Side-chain swaps in a minibinder against a Halobacteriales cupin protein

The binder covered a patch of strands and loops on a cupin domain-containing protein from unclassified Halobacteriales. This surface combined nonpolar and aromatic side chains with several acidic loop residues and a few basic ones. All structures and binding outcomes described here were computer predictions, not measurements.

Target sequence: MSEQASTPQIRRVEDIEYESVGAADGMEKGVLVGEEHGAPNLAIRRFTLAPGGSVPRHTNEIEHEQYVLEGEYVVGIDDTEYTVSAGDTLHIPAGVVHWYRNEGDEQGAFLCAVPTGDDEIKLVE

Starting binder sequence: QRTLTEASIAAMSPEQRAIIEKARRLAERQGMSPERKQRFLDNIFNAMEEYGPKEGVREAFDNV

The helical, 64-residue binder met the target through its second, third and fourth helices and its C-terminal tail. Each round made one or more swaps in the binder's parent sequence, meaning the best design so far, and was judged against it.

In the first round, the model output for Arg25Lys was essentially unaltered binding. Arg25, in the binder's second helix, had formed a salt bridge with the target's Glu125. Lysine kept the contact without the bridge, at no evident cost here. The parent sequence stayed.

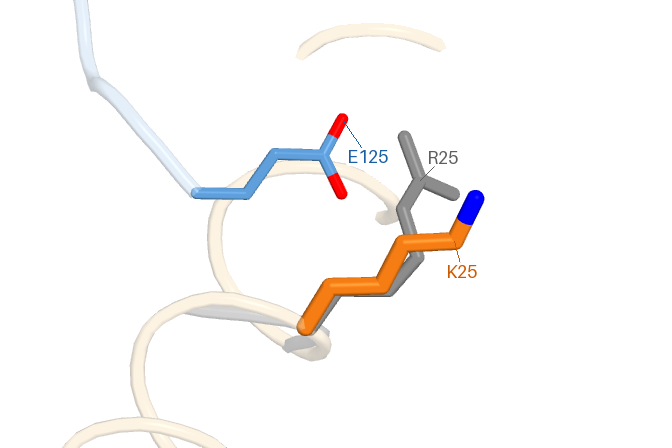
Arg25Lys beside the target's Glu125, with the old side chain in gray, the new one in orange and target residues in blue. These views use one predicted model apiece and draw its polar contacts as dashes; the text counts only contacts that most of the models share.

For Phe40Leu + Lys54Leu, the prediction was unfavorable. In the binder's third helix, Phe40 had rested against the target's Ala23 and Pro56, while Lys54, in the fourth, had touched the target's Glu120. The variant could not be placed reliably. Losing either an aromatic face or a positive charge near an acid might have hurt.

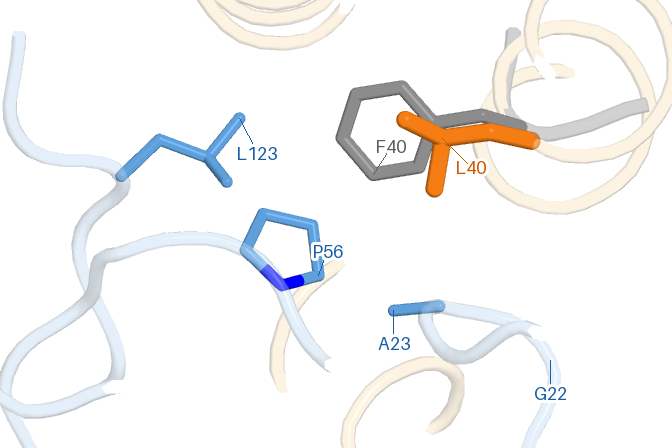
Phe40Leu with the target's Gly22, Ala23, Pro56 and Leu123.

Given Val57Ala + Val64Gln, the variant was expected to fall far short of the parent sequence in binding. The binder's Val57 had touched the target's Ile121, and its terminal Val64 had nestled among the target's Met27, Phe47, Val55 and Tyr100. No dependable bound structure emerged. Shrinking one nonpolar side chain and making the other polar plausibly weakened hydrophobic packing.

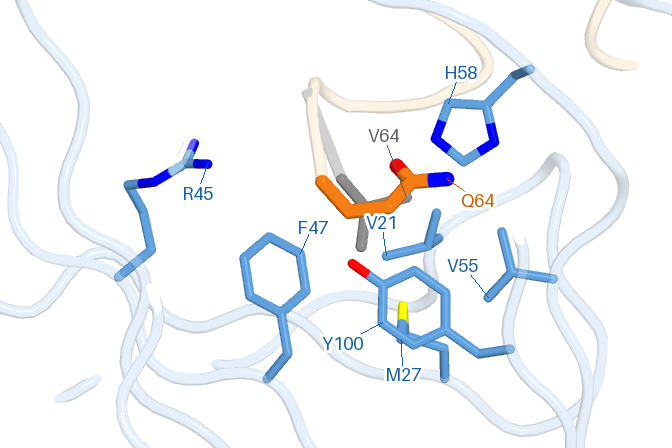
Val64Gln among the target's Met27, Phe47, Val55, His58 and Tyr100.

Modelling Arg36Asp + Phe40Ala + Lys54Leu indicated impaired binding. Arg36, in the binder's third helix, had made a salt bridge with the target's Asp25, which an aspartate would tend to repel. The binder also gave up the Phe40 ring and the Lys54 charge. Its position was uncertain, and the swaps' effects could not be separated.

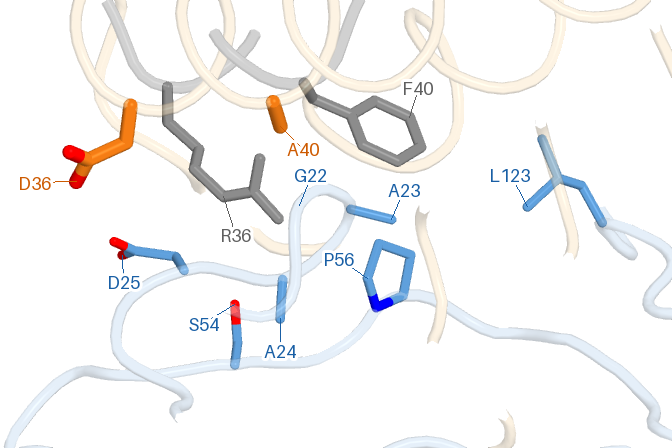
Arg36Asp + Phe40Ala near the target's Ala23, Asp25, Pro56 and Leu123.

Ala60Leu + Phe61Val came out as strongly unfavorable in the prediction. In the fourth helix, the binder's Ala60 had made backbone hydrogen bonds with the target's Gly22 and Ala23. Its neighbor Phe61 had reached the target's Ala23, Val55, Pro56, His58, Ile121 and Leu123. No trustworthy complex resulted, but leucine may have crowded the backbone pairing, and valine was probably too short to replace the ring.

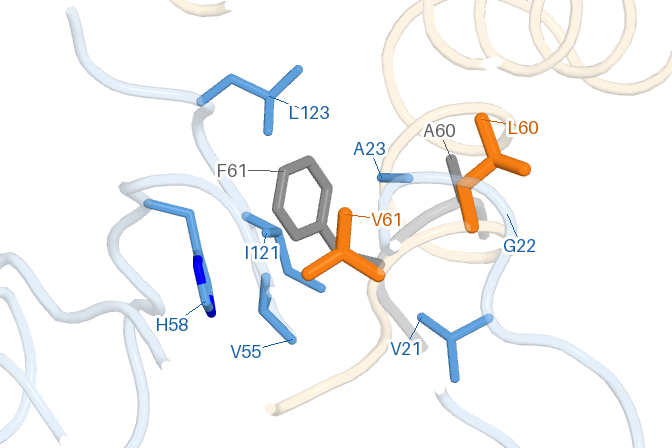
Ala60Leu + Phe61Val with the target's Gly22, Ala23, Val55, His58, Ile121 and Leu123.

With Gln30Glu + Asp62Asn, the variant was expected to surpass the parent sequence in binding. In the binder's tail, Asp62 had formed a salt bridge with the target's Lys29. Asn62 instead hydrogen-bonded to both that lysine and the target's Glu19, suggesting that a neutral amide suited a spot between opposite charges. In the second helix, the binder's Glu30 still touched the target's Pro56 but lost glutamine's hydrogen bond to the target's Arg57 backbone. Neither swap was tested alone, and both entered the parent sequence.

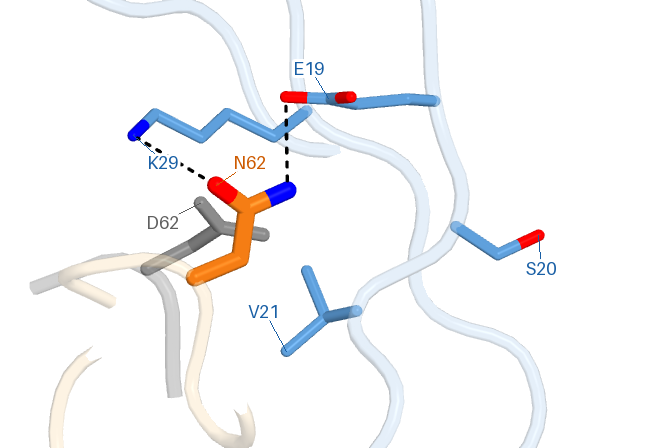
Asp62Asn with the target's Glu19, Ser20, Val21 and Lys29.

The model output for Gln16Ala + Lys22Glu + Glu30Gln was weaker binding. The binder's position 16 had no lasting target contact either way, and Gln30 restored the hydrogen bond to the target's Arg57 backbone. The binder's Lys22, in the second helix, had lain against the target's Leu123 and Glu125, whereas glutamate only grazed Leu123. Charge repulsion was a plausible cause, though unproven among these swaps.

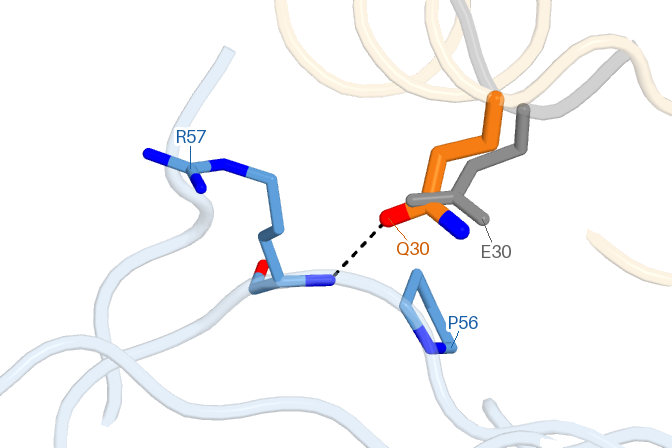
Glu30Gln beside the target's Pro56 and Arg57.

Arg25Lys, tried on the current parent sequence, was predicted to be unfavorable. This time lysine lost steady contact with the target altogether, where arginine had bridged to the target's Glu125. Arginine's longer reach probably mattered, and a swap tolerated in one background had proved costly in another.

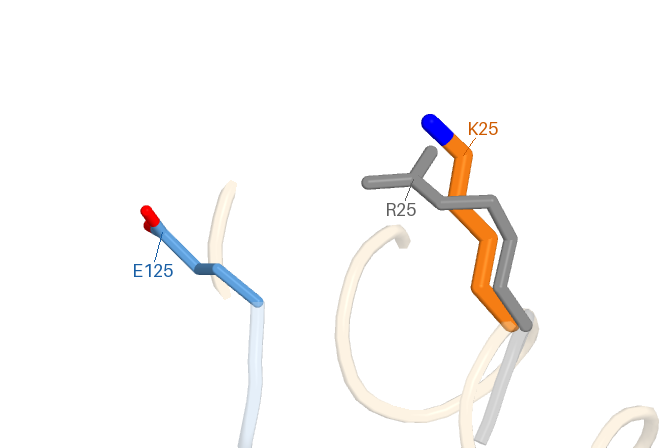
Arg25Lys near the target's Glu125.

Given Arg58Leu, binding was expected to fall below that of the parent sequence. Arg58, in the binder's fourth helix, had touched the target's Asp119 and Ile121 and hydrogen-bonded to the Asp119 backbone. Leucine kept the packing but not the bond, so a positive, hydrogen-bonding side chain seemed better suited to this acidic loop.

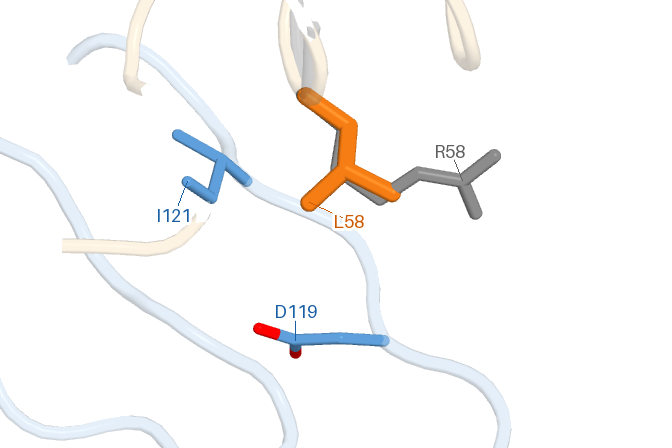
Arg58Leu with the target's Asp119 and Ile121.

For Asn63Gly, the model reported improved binding. This tail position kept its backbone hydrogen bond to the target's Arg45. Next door, the binder's Val64 gained contact with the target's Val55 and Tyr100 and a backbone hydrogen bond to the target's His58. Glycine's small size and flexibility probably let the terminal valine settle, outweighing contacts lost by the binder's Lys54 and Arg58. Gly63 was carried forward.

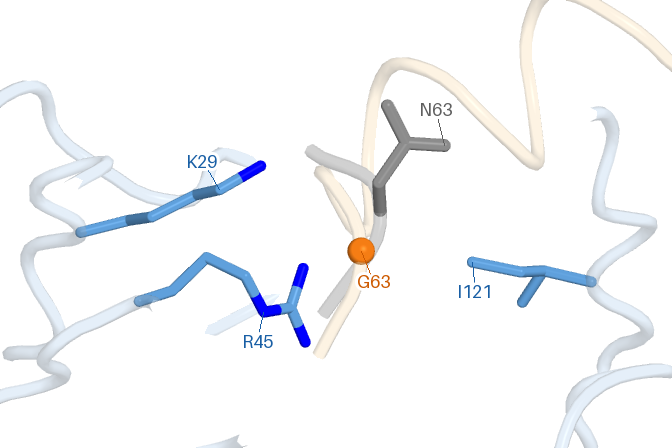
Asn63Gly with the target's Lys29, Arg45 and Ile121.

For Ala23Ser + Leu26Phe + Gly63Glu, the computed effect was very unfavorable. The binder's position 23 merely brushed the target's Leu123 before and after. The binder's Leu26 had touched the target's Pro56, Arg57, Leu123 and Glu125; phenylalanine traded Arg57 and Glu125 for Val124, and the binder's Arg25 lost its salt bridge. Glu63 formed salt bridges with the target's Lys29 and Arg45, yet these did not rescue the variant. Bulk in the second helix or a less flexible tail could have been responsible.

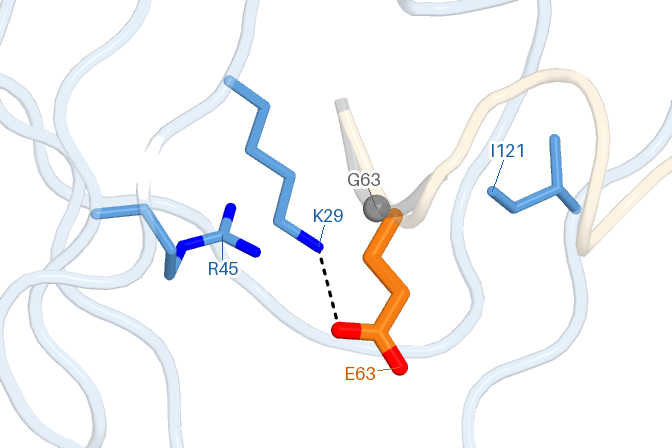
Gly63Glu with the target's Lys29, Arg45 and Ile121.

Carrying Arg25Ile + Arg36Lys, the variant was expected to trail the parent sequence in binding. The binder's Ile25 touched the target's Glu125 but could not form a salt bridge. Its Lys36 kept the bridge to the target's Asp25 but lost arginine's hydrogen bond to the target's Ala23 backbone. Either missing polar interaction might have explained the decline.

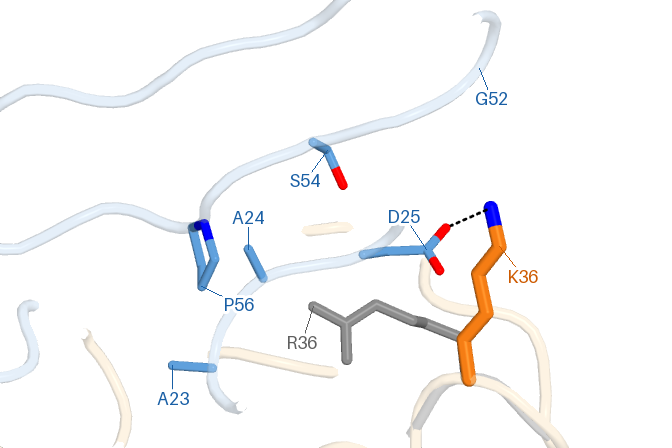
Arg36Lys near the target's Ala23, Ala24, Asp25 and Pro56.

The model output for Lys22Glu + Val57Tyr was severely impaired binding. The binder's Lys22 had contacted the target's Leu123 and Glu125, and its Val57 the target's Ile121 and Leu123. Neither replacement held a steady contact, and the binder's Arg25 and Leu26 also let go of the target's Glu125. Charge repulsion and an oversized ring were plausible contributors.

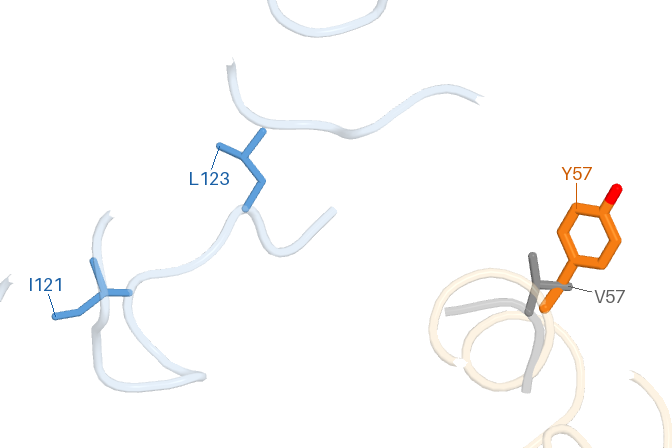
Val57Tyr beside the target's Ile121 and Leu123.

Phe40Leu on its own was computed to be unfavorable. Leucine still touched the target's Ala23 but no longer reached the target's Pro56. Aromatic rings stack well against proline, and this isolated swap suggested that being hydrophobic was not enough at the binder's position 40.

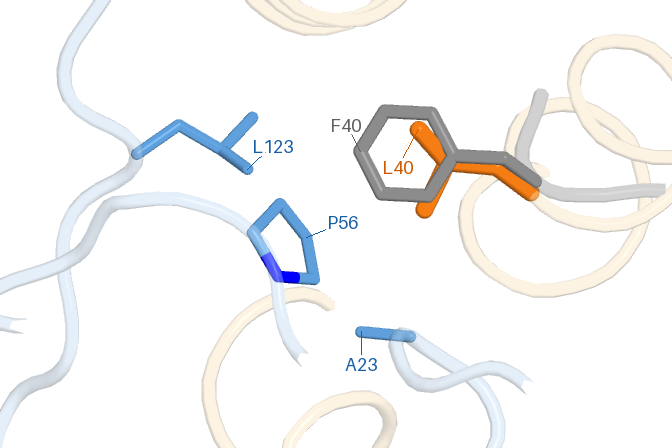
Phe40Leu with the target's Ala23, Pro56 and Leu123.

Given Val57Ala + Gly63Phe, the variant was expected to bind far less well than the parent sequence. Alanine shortened the binder side chain that had met the target's Ile121 and Leu123, while phenylalanine added bulk where the tail's backbone had bonded to the target's Arg45. The model found no reliable placement, leaving both swaps suspect.

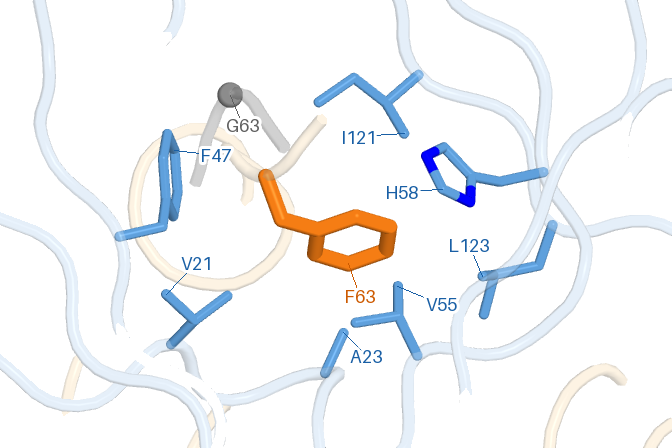
Gly63Phe near the target's Val21, Phe47, Val55, His58 and Ile121.

Modelling Arg29Lys + Asn43Ser + Phe61Met indicated roughly unaltered binding. The binder's Lys29 no longer sat against the like-charged target Arg57 and touched the target's Glu125, though without arginine's bond to that backbone. In the third helix, the binder's Ser43 added a hydrogen bond to the target's Gly22 backbone. Its Met61 kept phenylalanine's contacts with the target's Ala23, His58, Ile121 and Leu123 but lost Val55 and Pro56. Gains and losses may have cancelled, and the parent sequence stayed.

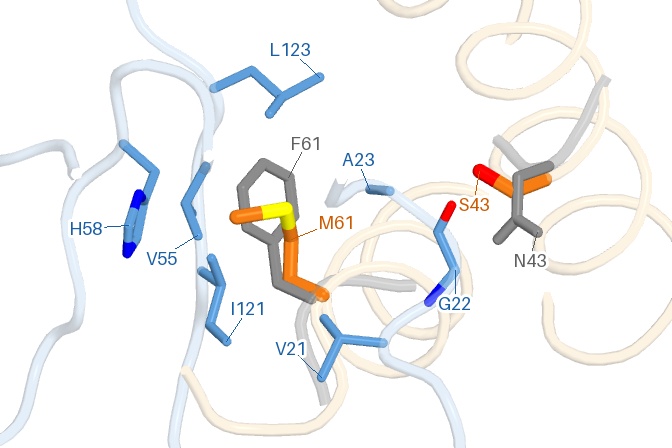
Asn43Ser + Phe61Met with the target's Gly22, Ala23, Val55, His58, Ile121 and Leu123.

For Gln16Met + Asn43Ala + Ile44Leu, the prediction was favorable. The binder's position 16 remained without steady target contact, and its Ala43 lay against the target's Gly22 as asparagine had. Its Leu44 just reached the target's Leu123, which isoleucine had not steadily touched, and its Arg58 regained the bond to the target's Asp119 backbone. These small changes did not clearly explain the gain, although alanine and leucine generally favor helices. All three swaps were kept.

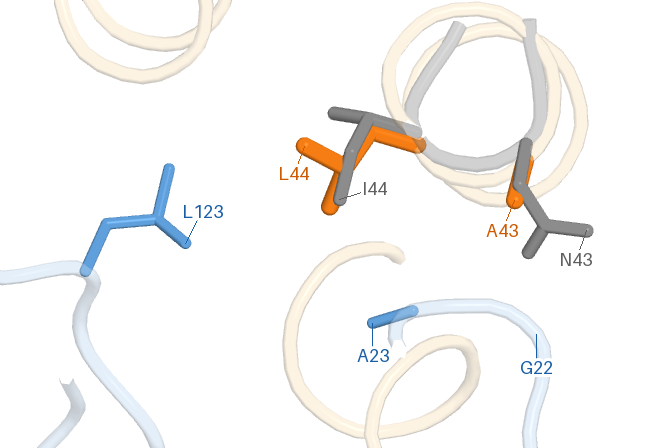
Asn43Ala + Ile44Leu with the target's Gly22, Ala23 and Leu123.

That variant was the best overall, carrying Gln16Met + Gln30Glu + Asn43Ala + Ile44Leu + Asp62Asn + Asn63Gly. Its interface was modelled with confidence, and its predicted binding was far better than the starting design's.

Final binder sequence: QRTLTEASIAAMSPEMRAIIEKARRLAEREGMSPERKQRFLDALFNAMEEYGPKEGVREAFNGV

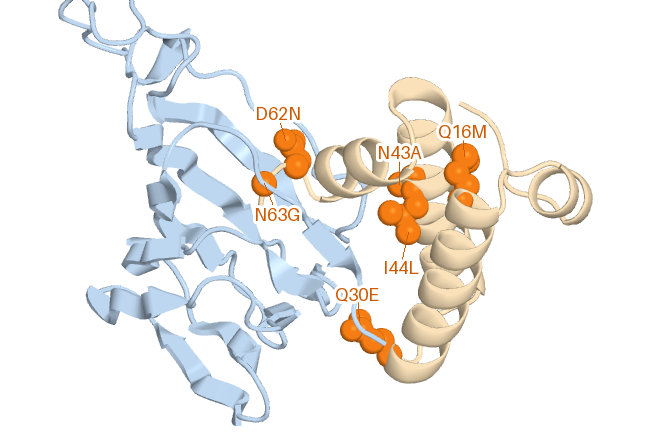
The whole final complex, with the target in pale blue, the binder in pale orange and side chains that differ from the start as orange spheres.

Against this target, the predictions favored a nonpolar center built on the binder's Leu26, an aromatic Phe40, a compact Val57 and a large side chain at 61, where methionine was tolerated alongside other swaps. These covered the target's Ala23, Pro56, Ile121 and Leu123. The favored binder ended with a small Ala60 pairing backbone to backbone, a neutral Asn62 between the target's Glu19 and Lys29, a flexible Gly63, and Val64 tucked against the target's Met27, Phe47 and Tyr100.

Around that center, the predictions favored positive binder residues facing target acids: Lys22 and Arg25 toward Glu125, Arg36 and Arg39 toward Asp25, Lys54 toward Glu120, and Arg58 toward Asp119. Single swaps supported keeping the binder's Arg25, Phe40 and Arg58 and adopting Gly63. Combined swaps argued, less certainly, for avoiding acids at binder positions 22 and 36, extra bulk at 26, 60 and 63, a size change at 57, a short side chain at 61 and a polar one at 64.